Single changes to a minibinder against a LytTR family transcriptional regulator

The target, a LytTR family transcriptional regulator from Eubacteriales (possibly just one domain of it): MKCTIVIDKDRDEEVIIYLKKPNEISGKIQNLVGKAIPTLVGYVNENIVNVDVDDVFCFSVQEGRVYAFTQNEQFLVKERLYMLEQQFGDRFVKINQSCLVSPEKISRFDTSVGASLRVTLKNGYFDYVSRRQMKVVKKRMGL

The starting binder: SRFRRRLRRRLNRMLIRREKRIGGRLMYIKFAIRRKLEKIRRKLVAKGGKNKRKIAAVDRMLAAVDAFFGRLIARLHRTFNGLFRLVAKYV

In silico complex, binder last:
Amino acid sequence: MKCTIVIDKDRDEEVIIYLKKPNEISGKIQNLVGKAIPTLVGYVNENIVNVDVDDVFCFSVQEGRVYAFTQNEQFLVKERLYMLEQQFGDRFVKINQSCLVSPEKISRFDTSVGASLRVTLKNGYFDYVSRRQMKVVKKRMGL
Amino acid sequence: SRFRRRLRRRLNRMLIRREKRIGGRLMYIKFAIRRKLEKIRRKLVAKGGKNKRKIAAVDRMLAAVDAFFGRLIARLHRTFNGLFRLVAKYV
């Protein structure tokens, strides 16, 4: 198997494997390259699921428990909201004391009467931006 | 006055909580339906490419579910926007 390394500052980093048929060593190389996307452990019914963080629309505290919402499901997450904010703060914005949202999953903002800002996500989930978070949210979103 | 300002904020918080509770129930029902359709879709995909028409039918069903619950959420927002306006006008 020939290995060629090309240094090109203008190209995204990648690994390409040319094979005549699948083999064990290509699988090992794929595992070593790994995924850039972080995951977290979610709980639904009696199942333990590995959740891709890029699939998460929001984290929401409901009745003292933290949930991750995706397109199709909600998962219990056994992490505190502030820890999720610390771990994934580059991917999520806090809109109130109970909710982190993925900016890439926001569908729209609406100004309701009373100066509250409603955030609607692409899965239909919605929440309101607190007064405390309004400055940060507007800055993060270019509003 | 300070009293009226605090009353408006309290009423608005109560309305927000109620809107979110109703929205959460709608999302729960939507997720239950979508979960069943996604399970069917996964089985069709696993059986191979001869199920393209059935997969397309399931995708149309998923889109219809999304559109239906989207309309329900939009009506929920219109109703509560009206209630927020009443609070602002009369409180």
């Amino acid at each position: 198997m020939k290995c060629t390394i090309v240094i090109d500052k203008d190209r995204d980093e990648e690994v390409i494997i040319y094979l005549k048929k699948p083999n064990e060593i290509s699988g090992k190389i794929q595992n070593l390259v790994g995924k850039a996307i972080p995951t977290l452990v979610g709980y639904v019914n009696e199942n333990i699921v590995n959740v891709d963080v890029d699939d998460v629309f929001c984290f929401s505290v409901q009745e003292g428990r933290v949930y991750a919402f995706t397109q199709n499901e909600q998962f219990l997450v056994k992490e505190r909201l502030y820890m999720l904010e610390q771990q994934f703060g580059d991917r999520f914005v806090k809109i109130n004391q109970s909710c982190l949202v993925s900016p890439e999953k926001i569908s729209r903002f609406d100004t309701s009467v009373g100066a509250s800002l409603r955030v609607t996500l692409k899965n239909g989930y919605f929440d309101y931006v607190s007064r405390r978070q309004m400055k940060v949210v507007k800055k993060r979103m270019g509003l | 006055s300070r009293f009226r300002r605090r009353l408006r904020r309290r009423l608005n918080r109560m309305l927000i909580r109620r809107e979110k509770r109703i929205g959460g129930r709608l999302m729960y029902i939507k997720f239950a339906i979508r979960r069943k359709l996604e399970k069917i879709r996964r089985k069709l995909v696993a059986k191979g490419g001869k199920n393209k028409r059935k997969i397309a039918a399931v995708d149309r069903m998923l889109a219809a579910v999304d559109a239906f619950f989207g309309r329900l959420i939009a009506r929920l927002h219109r109703t509560f926007n009206g209630l927020f306006r009443l609070v602002a006008k009369y409180v």

The site is mostly strand and loop. The binder's first helix runs across the target's N123 to Y128 stretch and on to F69, N72 and E73, while its second helix meets the target's F126, R118 and V113. All structures and binding effects here come from computation, and none from measurement. Each mutant makes one change to the current lead, which at first is the starting binder.

1. N51S is predicted to be tolerated. Binder position 51 lies in a loop, where neither asparagine nor serine keeps any lasting contact with the target. The swap leaves the ranking about where it was, and the lead stays the same.

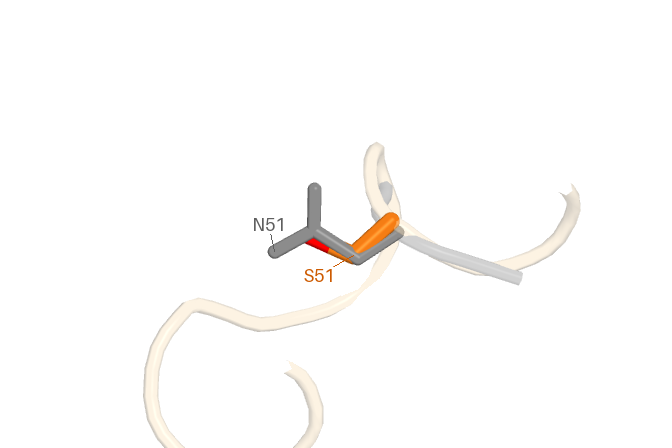
N51S, with no target residue near enough to draw; in these close-ups the old side chain is gray, the new one orange and target residues blue. In every panel, a dashed line is a polar contact in that particular model; a bond that most other predictions lack is treated as absent in the text.

2. E19R, in the first helix, is predicted to be severely damaging. The glutamate forms a salt bridge with the target's R118, lies against its F126 and Y128, and hydrogen bonds to Y128. The arginine mutant cannot be placed on the target with confidence, so there are no new contacts to read. A longer, positive side chain near R118 is a plausible cause, and E19 stays.

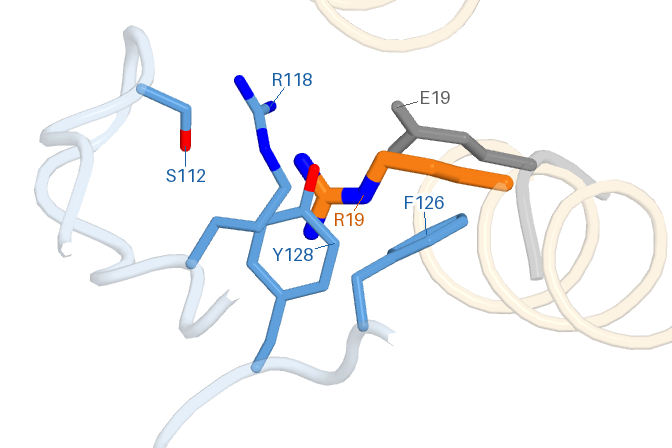
E19R laid onto the earlier design's pose, with target S112, R118, F126 and Y128.

3. The prediction for A74K is that it is harmless. This second-helix position makes no sustained contact with the target as alanine or as lysine. Binder E19 stops resting against the target's Y128, at no evident cost, and A74 is retained.

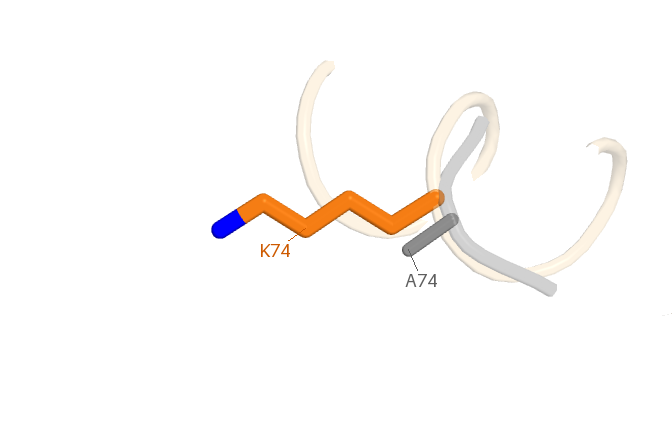
A74K, with no target residue close enough to show.

4. Changing D66 to glutamate, D66E, is predicted to be tolerated. Both acids only graze the target's Q71 from the second helix, so the extra methylene finds little to do. Binder F84 picks up contact with the target's Y128, but the lead is not displaced.

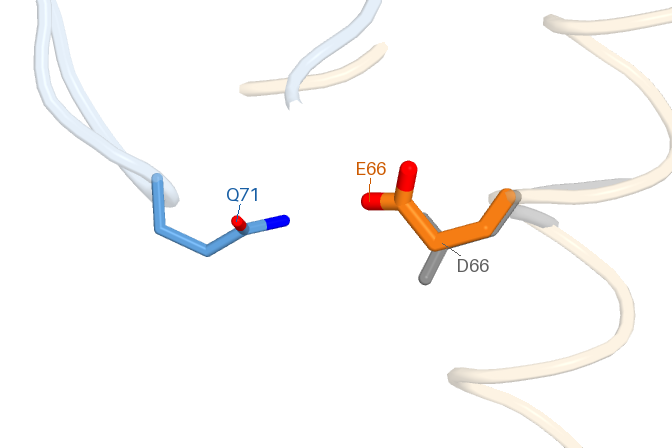
D66E beside target Q71, with the old binder laid onto the new pose.

5. E38T comes out as harmless in the prediction. The first-helix glutamate leans on the target's N72, which the shorter threonine hardly reaches. Meanwhile binder R34 gains a hydrogen bond to the backbone of target Q71. Either that compensates or the E38 contact is worth little; the change is not kept.

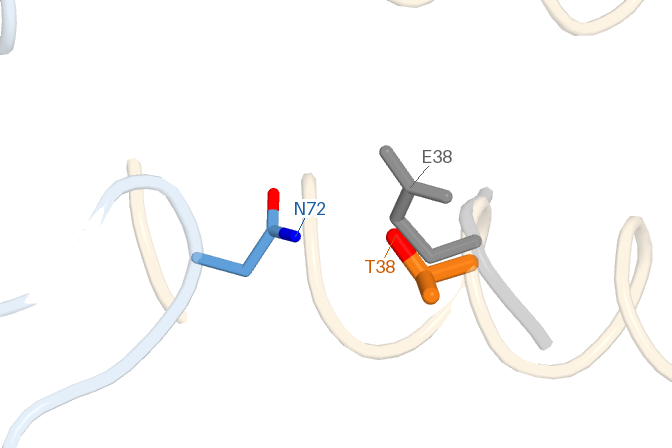
E38T next to target N72.

6. I16F is predicted to be harmful. From the first helix, isoleucine sits against the target's Y128. Phenylalanine keeps that contact and spreads to V113, G114 and S116, while binder E19 loses its packing with Y128. The ring probably crowds this corner, so touching more of the target does not mean fitting it better. I16 remains.

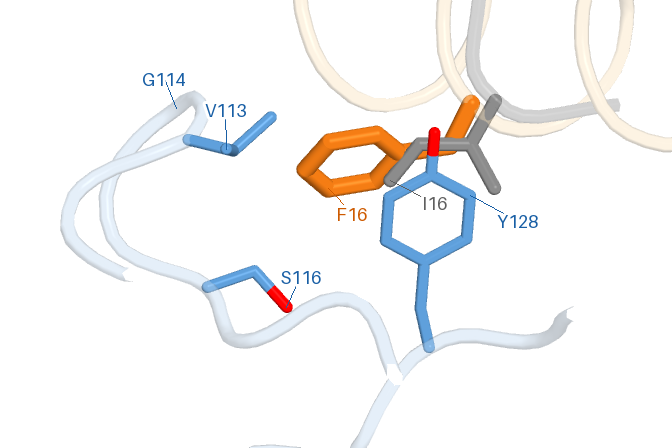
I16F among target V113, G114, S116 and Y128.

7. For I29M, the predicted verdict is tolerated. Although position 29 belongs to the first helix, neither hydrophobic side chain engages the target in a lasting way. Binder F84 again reaches the target's Y128 without shifting the ranking, and the lead is unchanged.

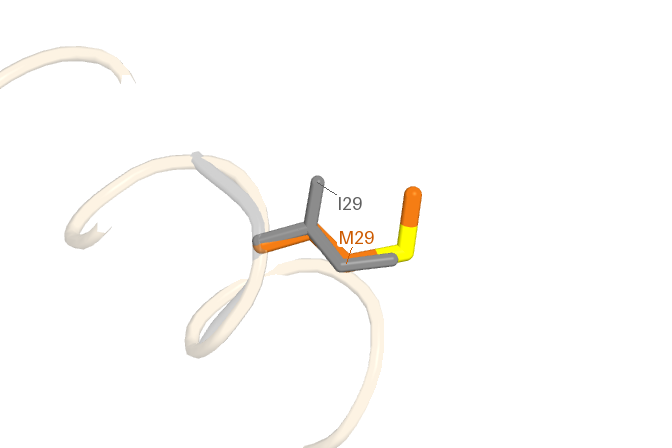
I29M, with no target residue within drawing distance.

8. K30V is predicted to be harmless. The first-helix lysine donates a hydrogen bond to the backbone of target N123, which a valine side chain cannot do. Nearby, binder M27 gains contact with the target's F69, and binder R34 with Q71 and N72. The lysine's bond looks dispensable, but valine offers no advantage and is not adopted.

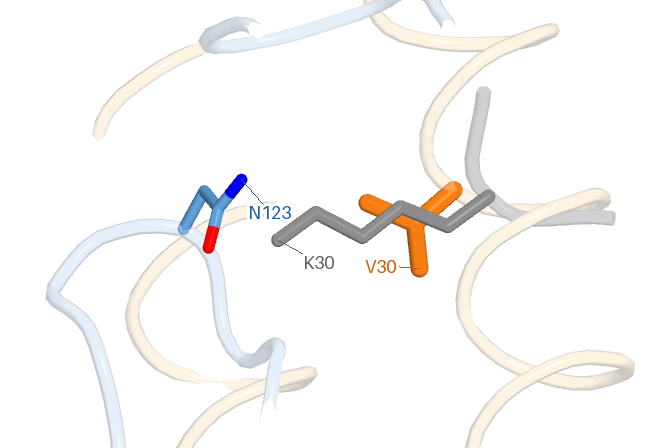
K30V near target N123.

9. K20Q is predicted to be advantageous, and it becomes the current lead. In the first helix, lysine lies against the target's D127 and forms a salt bridge with it. Glutamine gives up the charge pair but stays against D127, adds contact with F126 and hydrogen bonds to Y125. An amide can both donate and accept hydrogen bonds, which may suit this strand better than a charge does. Elsewhere, binder R25 gains a salt bridge with target E63, R34 and R35 settle against the target's N72 and V44 respectively, and K30 loses its bond to N123. The benefit may therefore be spread along the helix.

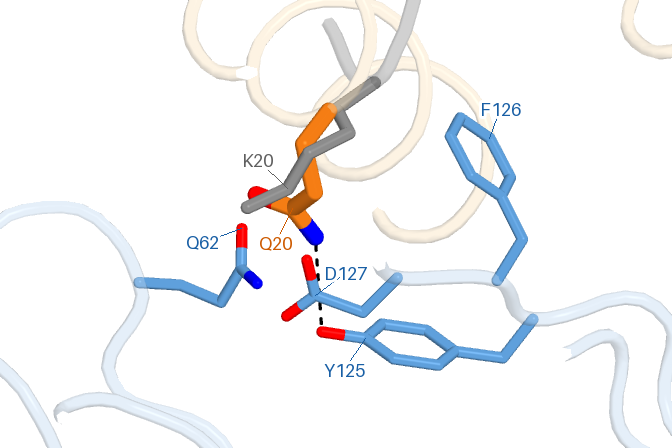
K20Q with target Q62, Y125, F126 and D127.

10. On the new lead, I16L is predicted to be tolerated. Leucine preserves the contact with target Y128 and also touches S116, while binder N81 loses its hydrogen bond to the target's R118. Taken with I16F, this suggests room for an aliphatic side chain of isoleucine's size, but less for a ring. Isoleucine stays.

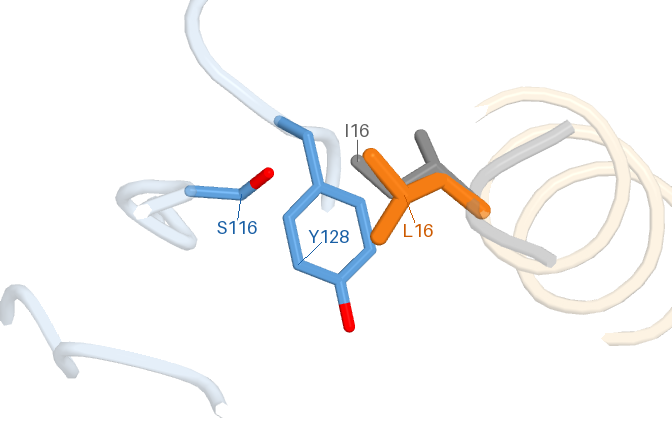
I16L with target S116 and Y128.

11. A88V, near the end of the second helix, is a harmless change by prediction. Alanine only brushes the target's V113, whereas valine makes proper contact with it. That small hydrophobic addition brings no clear gain, so it is not carried forward.

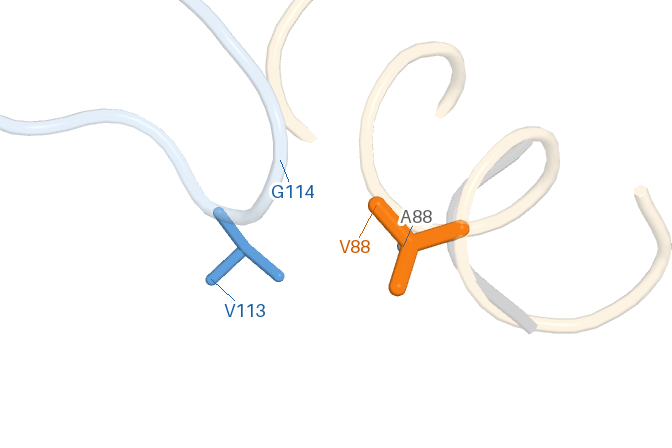
A88V beside target V113 and G114.

12. The model predicts N12D to be tolerated. Asparagine and aspartate are similar in shape, and each only skims the target's G114 from the first helix. The added negative charge has no partner on the target, and the lead keeps N12.

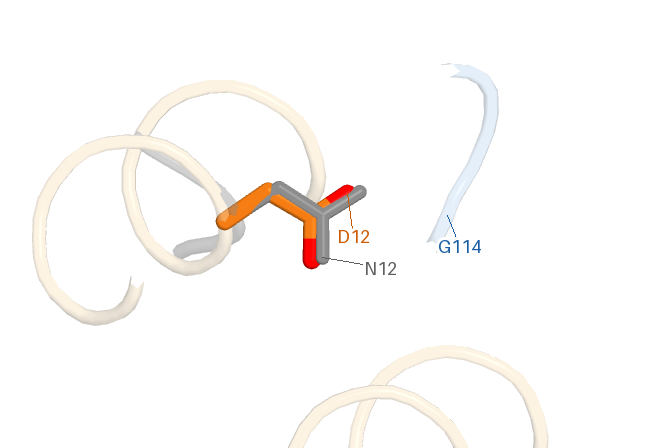
N12D near target G114.

13. E19R, now made alongside Q20, is predicted to be very harmful. In the current lead, E19 lies against the target's F126 and Y128 and hydrogen bonds to Y128. Arginine still touches Y128 but bonds to S116, and the binder shifts on the target. Binder I16 comes off Y128, binder R9 leaves R131, and Q20 finds new partners in the target's N96 and S98. This lead shows no salt bridge from E19 to R118, so losing that pair cannot be the whole explanation. More likely, arginine's length and charge fit poorly here in both backgrounds. The mutant is dropped.

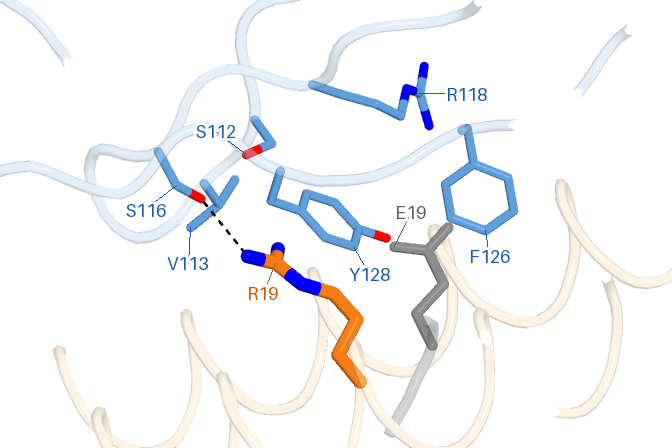
E19R with target S112, V113, S116, R118, F126 and Y128.

14. N81H is predicted to be harmless. The second-helix asparagine hydrogen bonds to the target's R118, while histidine holds no lasting contact at all. As I16L also suggests, the design can do without this bond. With nothing gained, N81 remains.

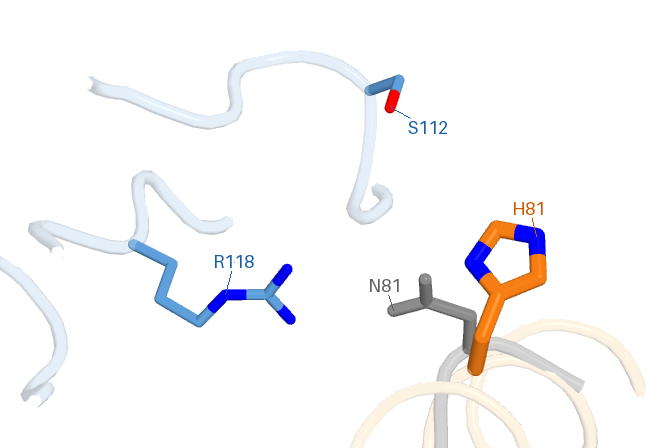
N81H near target S112 and R118.

15. With I73W, the predicted effect is damaging. Isoleucine rests on the target's F126 from the second helix. Tryptophan keeps that contact and extends to G124, and binder M27 now touches the target's F69. The contacts show no obvious loss, though the large indole may sit awkwardly where the two helices meet the strand. The lead keeps I73.

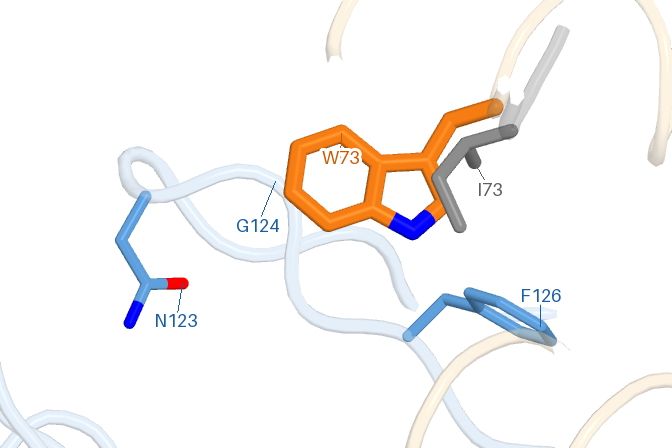
I73W with target N123, G124 and F126.

16. F84W is predicted to be tolerated. In the current lead this second-helix phenylalanine touches the target's Y128, and tryptophan lies against V113 and G114 instead. Binder N12 gains a hydrogen bond to target S116 as N81 loses its bond to R118. This edge of the site seems to accept either ring, and the lead is unchanged.

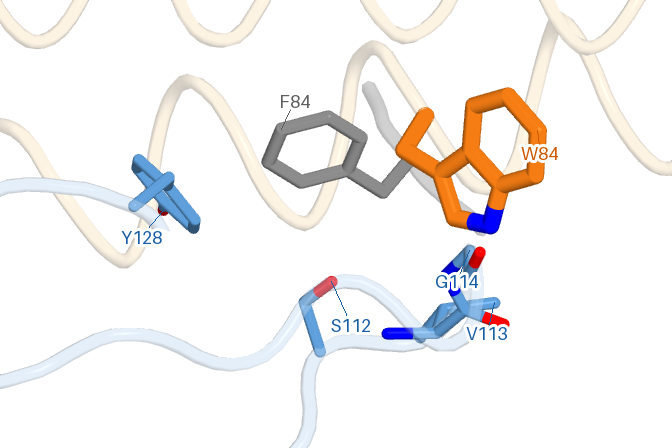
F84W with target S112, V113, G114 and Y128.

17. The charge reversal R35E is predicted to be highly damaging. From the first helix, arginine lies against the target's V44 and E73 and forms a salt bridge with E73. Glutamate keeps the V44 contact but brings a negative charge close to that acid, so attraction probably turns into repulsion. New hydrogen bonds from binder Y28, K30 and R34 do not make up for it, and R35 stays.

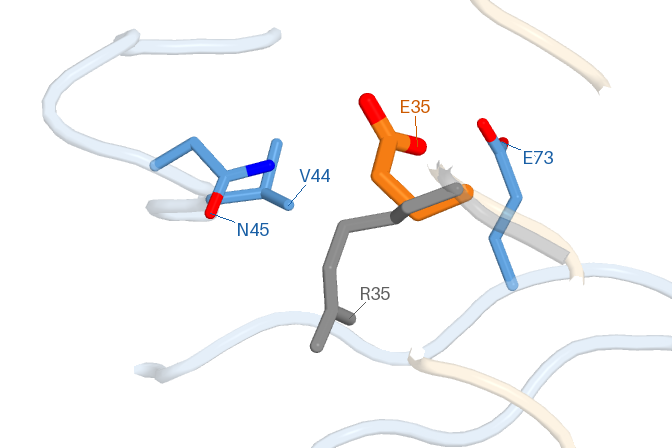
R35E with target V44, N45 and E73, the old binder laid onto the new pose.

18. Q20R is harmful, according to the prediction. Arginine restores a salt bridge with the target's D127, touches Y128 and hydrogen bonds to S98, but it gives up glutamine's bond to Y125 and contact with F126. Both lysine and arginine pair with D127, and both rank below glutamine. The inference is that engaging Y125 and F126 matters more here than matching the charge, so Q20 is retained.

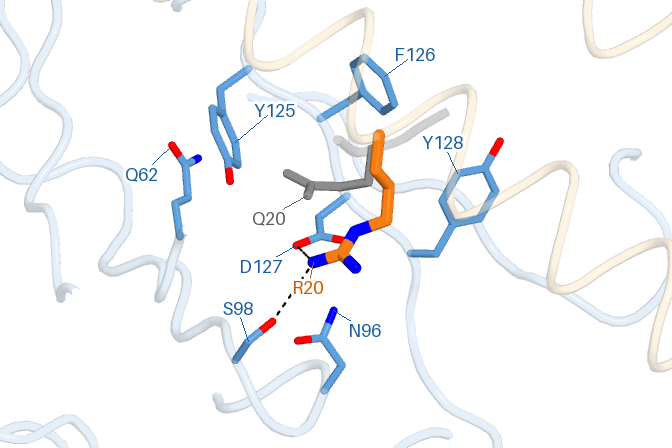
Q20R with target Q62, N96, S98, Y125, F126, D127 and Y128.

19. M27F is predicted to be helpful, and it takes over as the lead. The first-helix methionine lies against the target's N123 and Y125, and phenylalanine against G124 and Y125. A flat, rigid ring may cover the surface left open by glycine better than a flexible chain does. Binder Q20 also gains hydrogen bonds to the target's Q62 and the backbone of F126, which could account for part of the improvement.

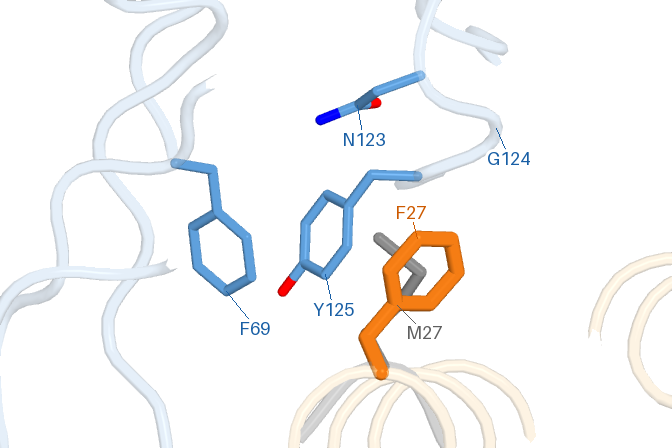
M27F with target F69, N123, G124 and Y125.

The best design overall is K20Q/M27F, which is predicted to bind far better than the starting binder and has a confidently modelled interface: SRFRRRLRRRLNRMLIRREQRIGGRLFYIKFAIRRKLEKIRRKLVAKGGKNKRKIAAVDRMLAAVDAFFGRLIARLHRTFNGLFRLVAKYV

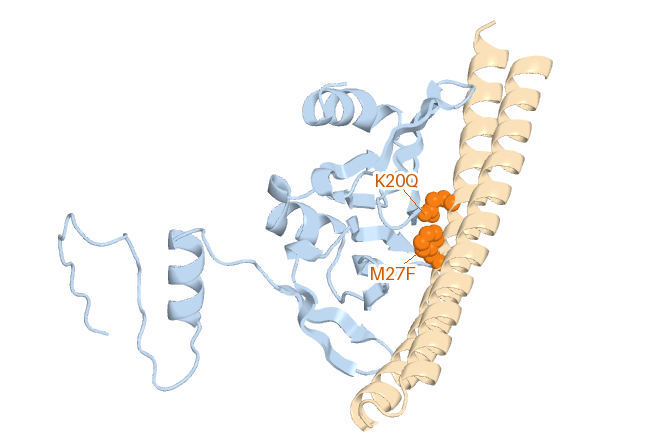
The final complex, with the target pale blue, the binder pale orange and the side chains that differ from the start as orange spheres.

So what does this target want? The predictions favor a binder built around the target's G124 to Y128 stretch, with glutamate at binder position 19 against F126 and Y128, a neutral amide at 20 to hydrogen bond along the strand, and phenylalanine at 27 over G124 and Y125. They also favor arginine at 35, opposite the target's E73, and medium-sized aliphatic side chains at 16 (isoleucine or leucine) and 73 (isoleucine). Binder R25, F31, L76 and H77 make contacts in the final model too, but no mutant tests them.

The changes to avoid, as modelled, are arginine at 19, an acid at 35, a positive charge at 20, and bulky rings at 16 or 73. Binder positions 12, 29, 30, 38, 51, 66, 74, 81, 84 and 88 each accept the one replacement tried, with no clear predicted gain.